A helical glutamate, lying at the edge of a largely hydrophobic patch, marks the binding site on the target, an archaeal cob(I)yrinic acid a,c-diamide adenosyltransferase. Binding has not been measured, and every structure and outcome described here is a computed prediction.

Target sequence: MGGGRVRKDHPRVEAYGSIDELSSLLGVAKTFVRDEEIKHVLKQVQEHLFIIGAILSAEKPPPNIPRVDENTVRWMDRLIERYEEELPPLNRFIIAGGTRGAALLHLARTVARRAERRVVSLAEKSQVDNSILAYMNRLSTLLFTLARLENHRAGVEEEEWRGSY

Starting minibinder, 65 residues: HRHLTREEYEQEQRELREAREELLRVLAKLGPEEDPEVKATRENRPKFTRDTILTIIRILRGEIQ

Structure prediction before any mutation:
């Protein structure tokens, strides 16, 4: 924020806190996720969230901090596309059911959506990199996809809603 | 927005602490103790909201999905 005044206020605290909460929840989810590839992806997301949190917590980020940039967002988009090719099409209602890891990833999806809203609110009052906004926007989709993938690779079928006929 | 008395605020803080302690007990019982992520979570004292903590506990106990 060049020579402009940046208010030290509620949106920055809320954005950082929500990102910290999300990263911690991913740490818990990793302990119950069985698929090693998914654990690796979650670790990468936690590393990106640490960088984003450091950038958003201060008016000037620390020097030499690694970047979350357009390549990082493309990495996430390619993962979503690849995993969706492995998954059955999502054309119908799905009854809850699955592993503890998948359930925790669905919870993480909701926390990620809240964190995104906090980052968007911060962006209304401070400059926030477009790549960070894009990352937060896509993250809930990645977590949804990983929850489905965890169940799929564990052999847990997603059940259709089968109300009385 | 609800206005809290000092007593109500202190009660909410006790409930948050109790929920956090319960989560750590559940994680110790159900998570692998040697897993570096479980250890890091305990050592970093994650700042979950109470609602997040209670939801995690219910998931781990099989009460919700």
């Amino acid at each position: 924020m060049g020579g402009g005044r940046v208010r030290k206020d509620h949106p920055r605290v809320e954005a950082y806190g929500s990102i910290d909460e999300l990263s911690s929840l991913l740490g818990v989810a990793k302990t119950f996720v069985r698929d090693e590839e998914i654990k690796h992806v979650l670790k990468q997301v936690q590393e990106h969230l640490f960088i984003i949190g450091a950038i958003l917590s201060a008016e000037k980020p620390p020097p030499n901090i690694p970047r979350v940039d357009e390549n990082t967002v493309r990495w996430m988009d390619r993962l979503i596309e690849r995993y969706e090719e492995e998954l059955p099409p999502l054309n119908r209602f799905i009854i809850a059911g699955g592993t503890r890891g998948a359930a925790l990833l669905h919870l993480a999806r909701t926390v990620a959506r809240r964190a995104e809203r906090r980052v968007v609110s911060l962006a209304e009052k401070s400059q926030v990199d477009n790549s960070i906004l894009a990352y937060m926007n896509r993250l809930s989709t990645l977590l949804f996809t990983l929850a489905r993938l965890e169940n799929h690779r564990a052999g847990v079928e997603e059940e259709e809603w089968r109300g009385s006929y | 927005h609800r206005h809290l008395t000092r007593e109500e605020y202190e009660q909410e803080q006790r409930e948050l602490r109790e929920a956090r302690e319960e989560l750590l007990r559940v994680l110790a019982k159900l998570g692998p103790e040697e897993d570096p992520e479980v250890k890091a979570t305990r050592e970093n004292r994650p700042k979950f909201t109470r609602d997040t903590i209670l939801t995690i506990i219910r998931i781990l106990r099989g009460e919700i999905q």

The glutamate, target Glu21, hydrogen-bonds to binder Thr49 and Thr52. Nearby, binder Phe48 reaches from a loop onto the same target helix. The binder's third helix lays Thr55, Ile56, Ile59 and Leu60 across target Leu25, Phe32, Ala103, Leu104 and Leu107. Each binder mutant is made from, and compared with, the running best, initially the starting design.

The first mutant combines Val38 to Tyr with Ile56 to Asn. Val38, in the second helix, rests on target Thr31, and Ile56 meets target Leu25 and Leu104. The mutant scores far below the starting design and has no reliable placement. Tyrosine may be too bulky, or asparagine too polar for the leucines, but the two effects cannot be separated.

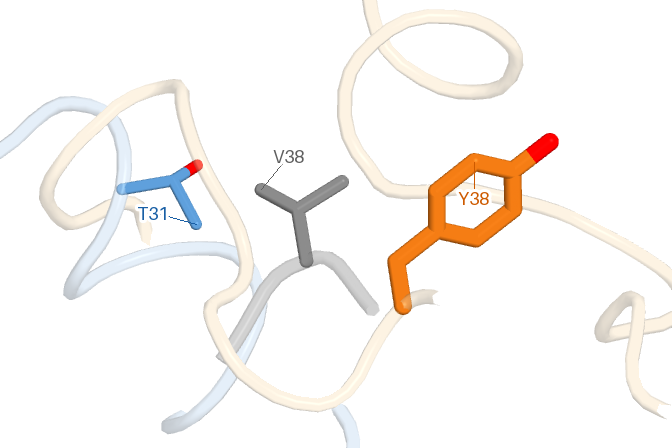
Val38 to Tyr near target Thr31, overlaid on the earlier pose, with the old side chain gray, the new one orange and target residues blue. Dashes in these pictures mark polar contacts in a single prediction; the text counts only contacts that most of the models share.

Glu34 to Asp is paired with Thr49 to Ser, both in loops. Glu34 has no lasting target contact, while Thr49 hydrogen-bonds to target Glu21 through backbone and side chain. The calculation favors this mutant, which becomes the running best with both mutations carried forward. Asp34 stays clear of the target and Ser49 keeps only the backbone bond, so the contacts do not explain the gain.

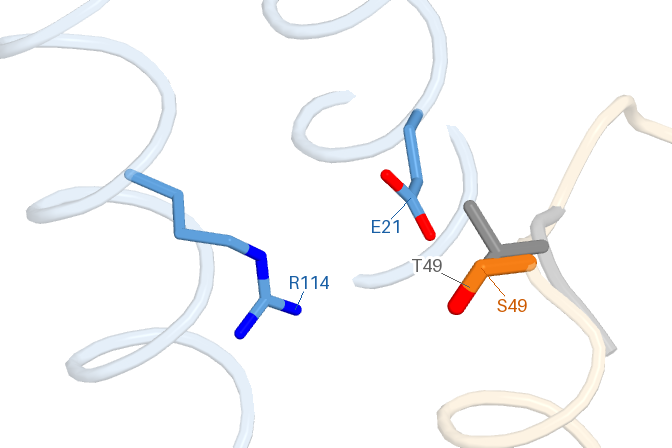
Thr49 to Ser, with target Glu21 and Arg114.

Arg6 to Pro comes with Thr55 to Ile. Arg6 sits in the first helix without engaging the target, and Thr55 lies against target Leu107. The pair is predicted to be damaging and is dropped. Ile55 still meets that leucine and Pro6 gains no partner. Proline may unsettle the first helix, although a cost from the larger isoleucine cannot be excluded.

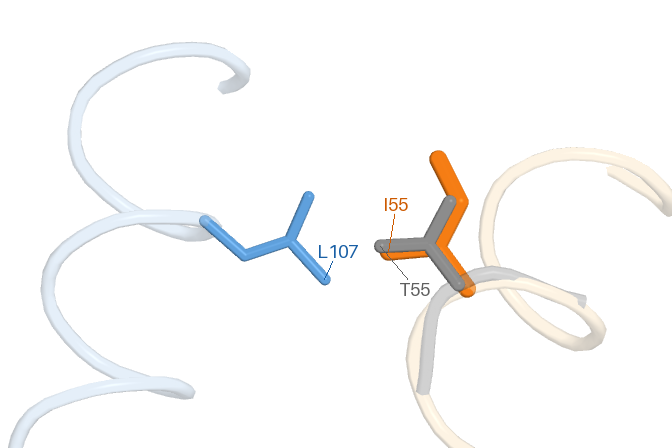
Thr55 to Ile beside target Leu107.

Pro32 to Val and Asp35 to Tyr alter the loop after the first helix, where Pro32 grazes target Thr31 and Asp35 rests against it. The mutant scores about level with the running best and is not adopted. Val32 now contacts target Thr31 and Phe32, and Tyr35 stays on the threonine. Extra packing from this loop appears to bring little net benefit.

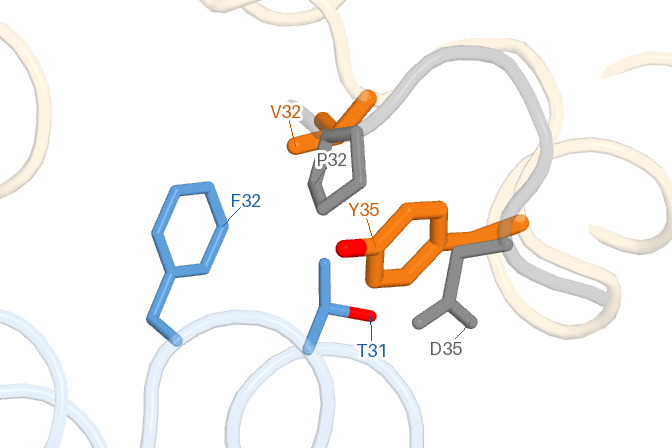
Pro32 to Val and Asp35 to Tyr, with target Thr31 and Phe32.

The next mutant carries Asp35 to Ser and Phe48 to Thr. Asp35 touches target Thr31, and the Phe48 ring spans target Glu21, Ser24, Leu25 and Val28. It scores below the running best. Ser35 leaves the target, and Thr48 reaches only Glu21, to which it hydrogen-bonds. The binder shifts, bringing its Thr41 to target Thr31 and its Pro46 to target Val28, but losing the Ser49 backbone bond and a salt bridge from its Glu37 to target Lys30. Threonine is probably too small to cover the surface the ring occupied.

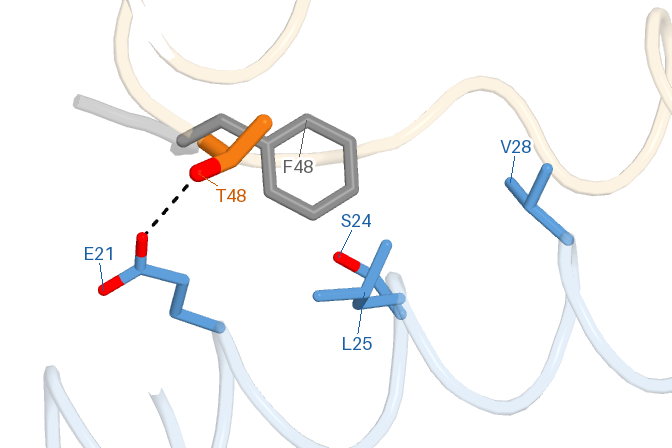
Phe48 to Thr, with target Glu21, Ser24, Leu25 and Val28.

Val38 to Ala and Phe48 to His change the valine on target Thr31 and the ring over target Leu25 and Val28. The calculation strongly disfavors the result and finds no dependable binding geometry. A shorter side chain at one site and a more polar ring at the other may together remove too much hydrophobic contact.

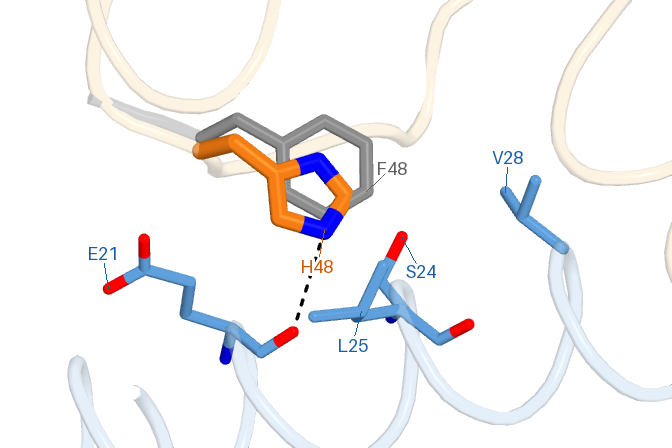
Phe48 to His, with target Glu21, Ser24, Leu25 and Val28.

Asp35 to Leu is combined with Leu60 to Pro. Asp35 contacts target Thr31, while Leu60 leans on target Phe32 and hydrogen-bonds through its backbone to target Arg100. This mutant is predicted to be severely damaging, and its position on the target is uncertain. Proline is the likelier cause, since it lacks the amide hydrogen used in a helix and could distort the end of the third helix.

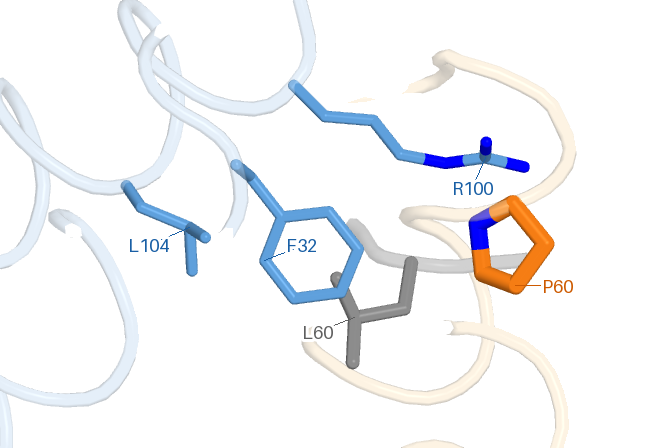
Leu60 to Pro, overlaid on the earlier pose, with target Phe32, Arg100 and Leu104.

Val38 to Ile and Phe48 to Leu again vary the residues facing target Thr31 and the stretch from target Glu21 to Val28. The pair is predicted to be tolerated, scoring much like the running best, which stays in place. Ile38 keeps the threonine contact, and Leu48 covers target Glu21, Ser24 and Leu25 but not Val28. Binder His1 and His3 pick up target Asp9 and Arg5 respectively, while binder Pro46 leaves target Ser24. A moderately sized aliphatic group seems able to stand in for the ring, though the other changes may offset a loss.

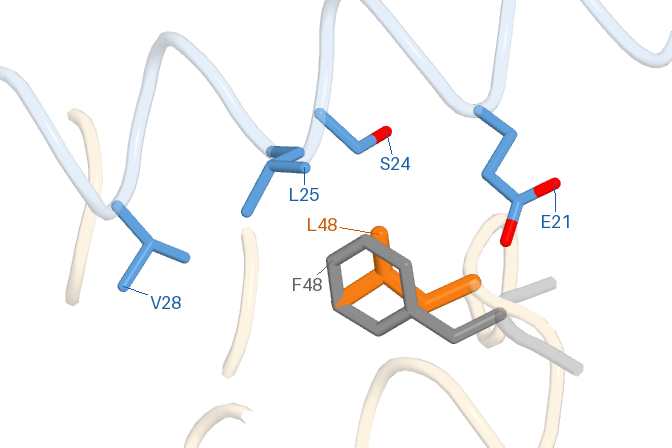
Phe48 to Leu, with target Glu21, Ser24, Leu25 and Val28.

Phe48 to Lys and Thr55 to Phe replace the ring on the target's Glu21 helix and the threonine on target Leu107. The mutant falls far below the running best, with no well-defined complex. Although lysine could in principle pair with the glutamate, its charge probably suits target Leu25 and Val28 poorly. The new Phe55 may also crowd the interface.

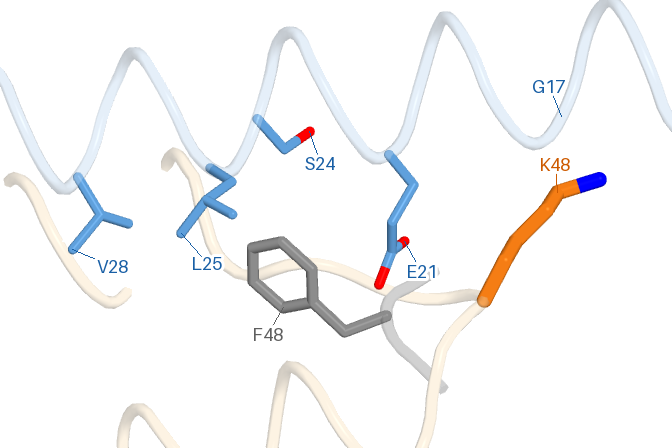
Phe48 to Lys, with target Gly17, Glu21, Ser24, Leu25 and Val28.

Phe48 to Trp and Ser49 to Ala affect loop neighbors that both contact target Glu21, the first by packing and the second through its backbone. They are heavily disfavored by the calculation, which cannot place the binder with confidence. Alanine could still make a backbone bond, so an oversized tryptophan is a plausible cause, but the serine hydroxyl may also help to shape the loop.

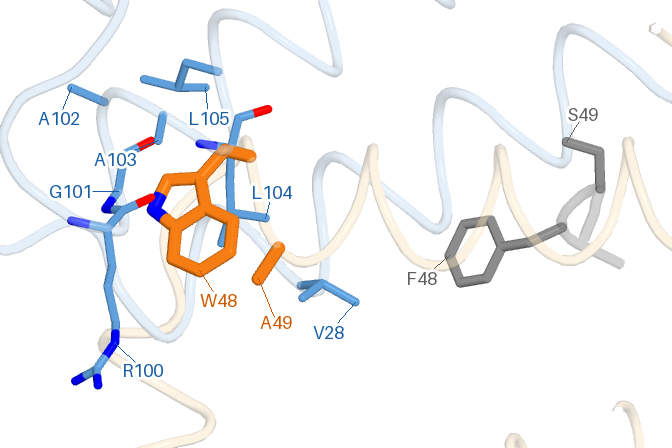
Phe48 to Trp and Ser49 to Ala, overlaid on the earlier pose, with target Val28 and Arg100 through Leu105.

Ile59 to Val accompanies Gln65 to Glu. Ile59 sits on target Ala103, Leu104 and Leu107, and the terminal Gln65 lies against target Gly97 while hydrogen-bonding to the Gly98 backbone. The predicted damage is large. Val59 no longer reaches Leu107 and Glu65 only brushes Gly97, although binder Leu30 and Leu60 gain packing against target Arg100. Both the shorter hydrophobic side chain and the loss of the amide's hydrogen-bond donor could contribute.

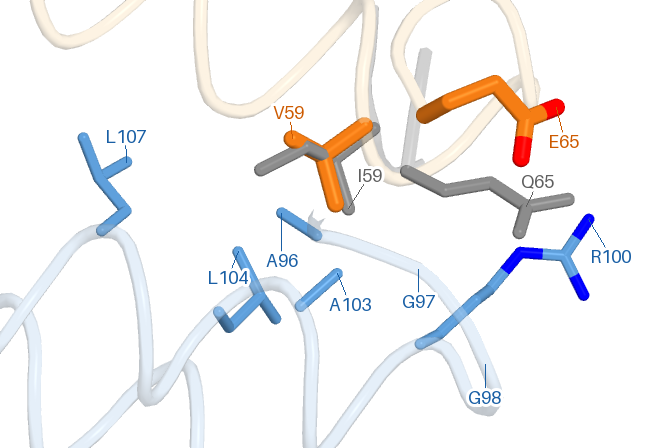
Ile59 to Val and Gln65 to Glu, with target Gly97, Gly98, Arg100, Ala103, Leu104 and Leu107.

Gly31 to Tyr is tested with Phe48 to Lys. The loop residue Gly31 is in marginal contact with target Phe32, and Phe48 covers target Leu25 and its neighbors. The mutant scores far below the running best and yields no trustworthy pose. A second such result with Lys48 points toward the lysine, though replacing a flexible glycine may carry its own cost.

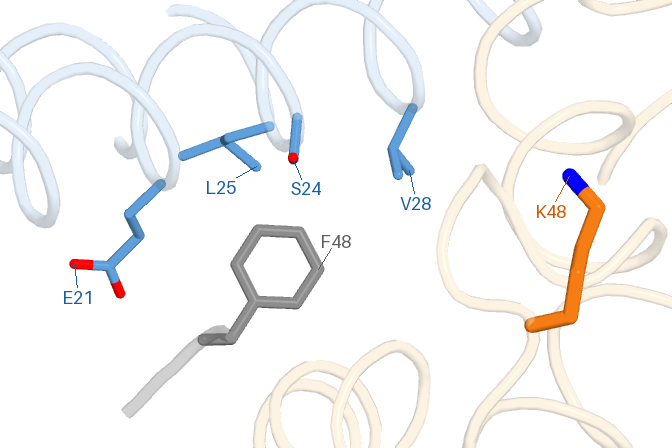
Phe48 to Lys, overlaid on the earlier pose, with target Glu21, Ser24, Leu25 and Val28.

His3 to Asn is paired with Glu37 to Gln. His3, near the amino terminus, has no persistent partner. Glu37, in the second helix, touches target Gly27, Lys30 and Thr31 and forms a salt bridge with the lysine. The mutant is strongly favored by the calculation and becomes the running best, carrying both mutations forward.

Asn3 remains off the interface, whereas Gln37 hydrogen-bonds to the backbone of target Thr31 and packs against Thr31 and Phe32. The binder shifts so that its Asn44 bonds to target Ser24 and contacts Val28. In exchange, binder Leu27, Pro46 and Phe48 give up contacts with target Phe32, Ser24 and Glu21, respectively. An amide can donate a hydrogen bond to a backbone carbonyl, which a carboxylate cannot, and this may allow a better seating of the second helix. A contribution from Asn3 is not ruled out.

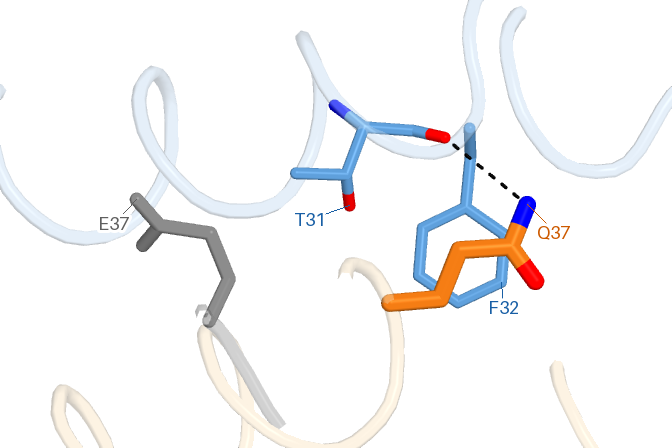
Glu37 to Gln, with the old binder overlaid on the new pose beside target Thr31 and Phe32.

Phe48 to Asn and Ile56 to Arg are made on this background, where Phe48 covers target Ser24, Leu25 and Val28 and Ile56 lightly touches target Leu25, Leu104 and Leu107. The combination is predicted to be highly damaging, and no clear binding mode emerges. Both mutations direct polar groups at leucine-rich surface, which probably cannot repay the cost of stripping away their water.

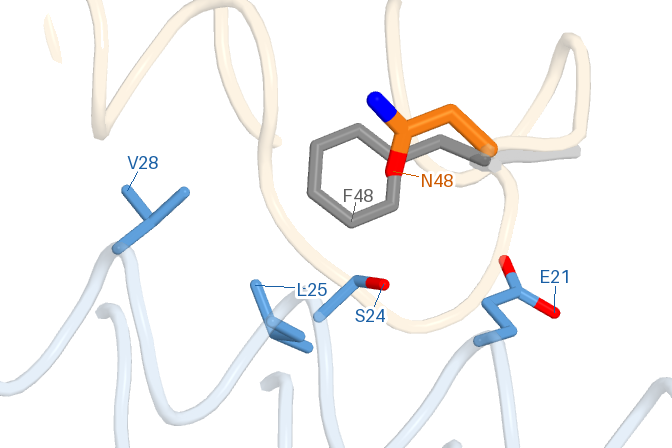
Phe48 to Asn, overlaid on the earlier pose, with target Glu21, Ser24, Leu25 and Val28.

Gln37 to Glu comes with Ile59 to Val. Gln37 engages target Thr31 and Phe32, and Ile59 now contacts target Arg100 as well as Ala103, Leu104 and Leu107. This mutant scores far below the running best. Glu37 regains its salt bridge to target Lys30, binder Leu27 returns to target Phe32, and binder Asn44 loses its contacts as the pose moves. Val59 retains only Ala103 and Leu104. Because Asn3 is still present, the reversal suggests that position 37 steers the pose, although Val59 may share responsibility for the drop.

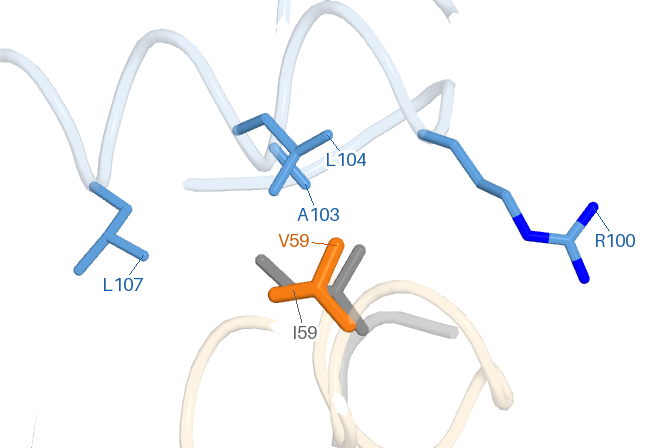
Ile59 to Val, with target Arg100, Ala103, Leu104 and Leu107.

Phe48 to Asp and Leu60 to Tyr replace the ring over target Ser24, Leu25 and Val28 and the leucine on target Phe32. The calculation disfavors them by a wide margin. Tyr60 preserves the Phe32 contact and the backbone bond to target Arg100, but Asp48 disengages. Binder Asn44 and Lys47 lose packing against target Ser24, and binder Ser49 loses its backbone bond to target Glu21. Aspartate is probably a poor match for a nonpolar patch bordered by a like charge.

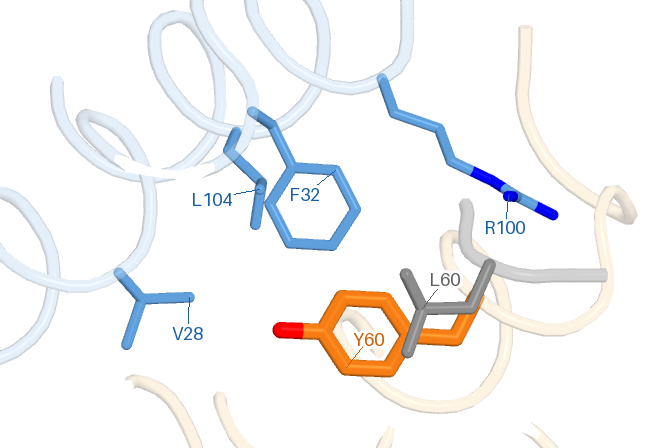
Leu60 to Tyr, with target Val28, Phe32, Arg100 and Leu104.

Leu60 to Pro is combined with Gln65 to Met. Leu60 contacts target Phe32 and Arg100, while Gln65 lies along target Gly97 and Gly98, bonding backbone to backbone. The mutant scores far below the running best and cannot be reliably positioned. This echoes the earlier Pro60 mutant and is consistent with a disrupted helix, leaving the effect of methionine unresolved.

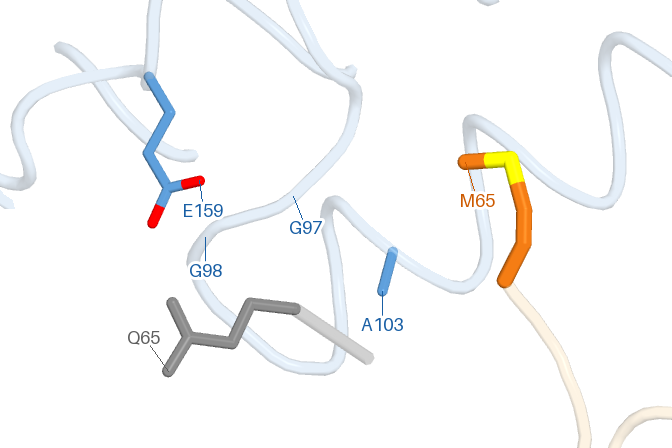
Gln65 to Met, overlaid on the earlier pose, with target Gly97, Gly98, Ala103 and Glu159.

Phe48 to His and Gln65 to Arg change the residues on the target's Leu25 patch and glycine loop, respectively. The result is disfavored by the calculation. His48 keeps target Ser24 and Leu25 but misses Val28, and Arg65 touches target Gly97 without the backbone hydrogen bonds. Either loss could account for the decline. The harsher outcome of the earlier His48 mutant may reflect its Ala38 or its different background.

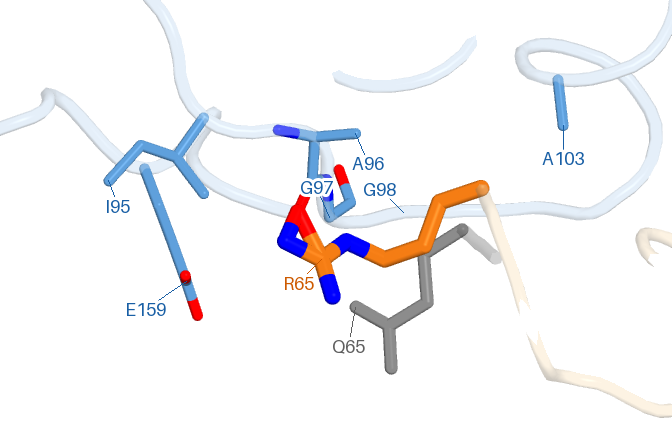
Gln65 to Arg, with target Ile95 through Gly98, Ala103 and Glu159.

Ala40 to Ser is paired with Leu60 to Val. Ala40, in the second helix, skims target Gly27, Val28 and Thr31, and Leu60 meets target Phe32 and Arg100. The pair is predicted to be very damaging. Val60 keeps both partners, but Ser40 has no stable contact and the binder moves. Its Gln37 loses the bond to target Thr31 and the Phe32 contact, and its Asn44 loses the bond to target Ser24, while its Phe48 and Ile56 settle onto target Glu21 and Leu104. The shorter, branched valine or the more polar serine may displace the second helix.

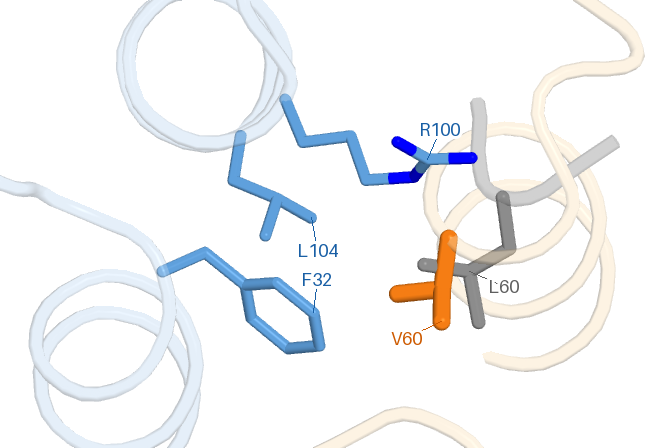
Leu60 to Val, with target Phe32, Arg100 and Leu104.

The best design overall carries His3 to Asn, Glu34 to Asp, Glu37 to Gln and Thr49 to Ser. It scores far above the starting design, and its interface is predicted with confidence.

Final sequence: HRNLTREEYEQEQRELREAREELLRVLAKLGPEDDPQVKATRENRPKFSRDTILTIIRILRGEIQ

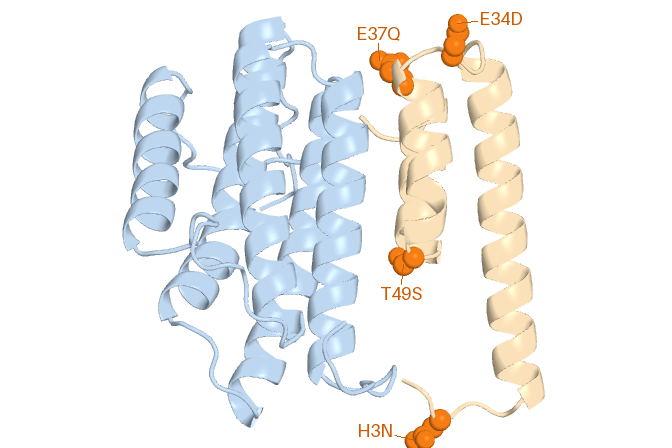
The final complex, with the target pale blue, the binder pale orange and the side chains that differ from the start as orange spheres.

Against this target, the predictions favor a closely fitted hydrophobic center. Binder position 48 suits phenylalanine over target Ser24, Leu25 and Val28, with leucine tolerated alongside Ile38. Isoleucine at binder position 59 reaches target Leu107 where valine does not, and binder Leu30 and Leu60 cover target Phe32.

Around this center, the predictions favor well-placed polar groups. Binder Gln37 and Asn44 offer neutral amides to the target's Thr31 backbone and Ser24, binder Ser49 and Thr52 offer small hydroxyl side chains to target Glu21, and binder Lys47 pairs with target Asp20. Binder Gln65 runs along target Gly97 and Gly98.

The disfavored mutants suggest avoiding polar, charged or oversized residues at binder position 48, polar residues at 56, valine at 59, proline or valine at 60, and large size changes at 38. Every mutant carries two mutations, so these preferences remain inferences, firmest where the same pattern recurs with different partners.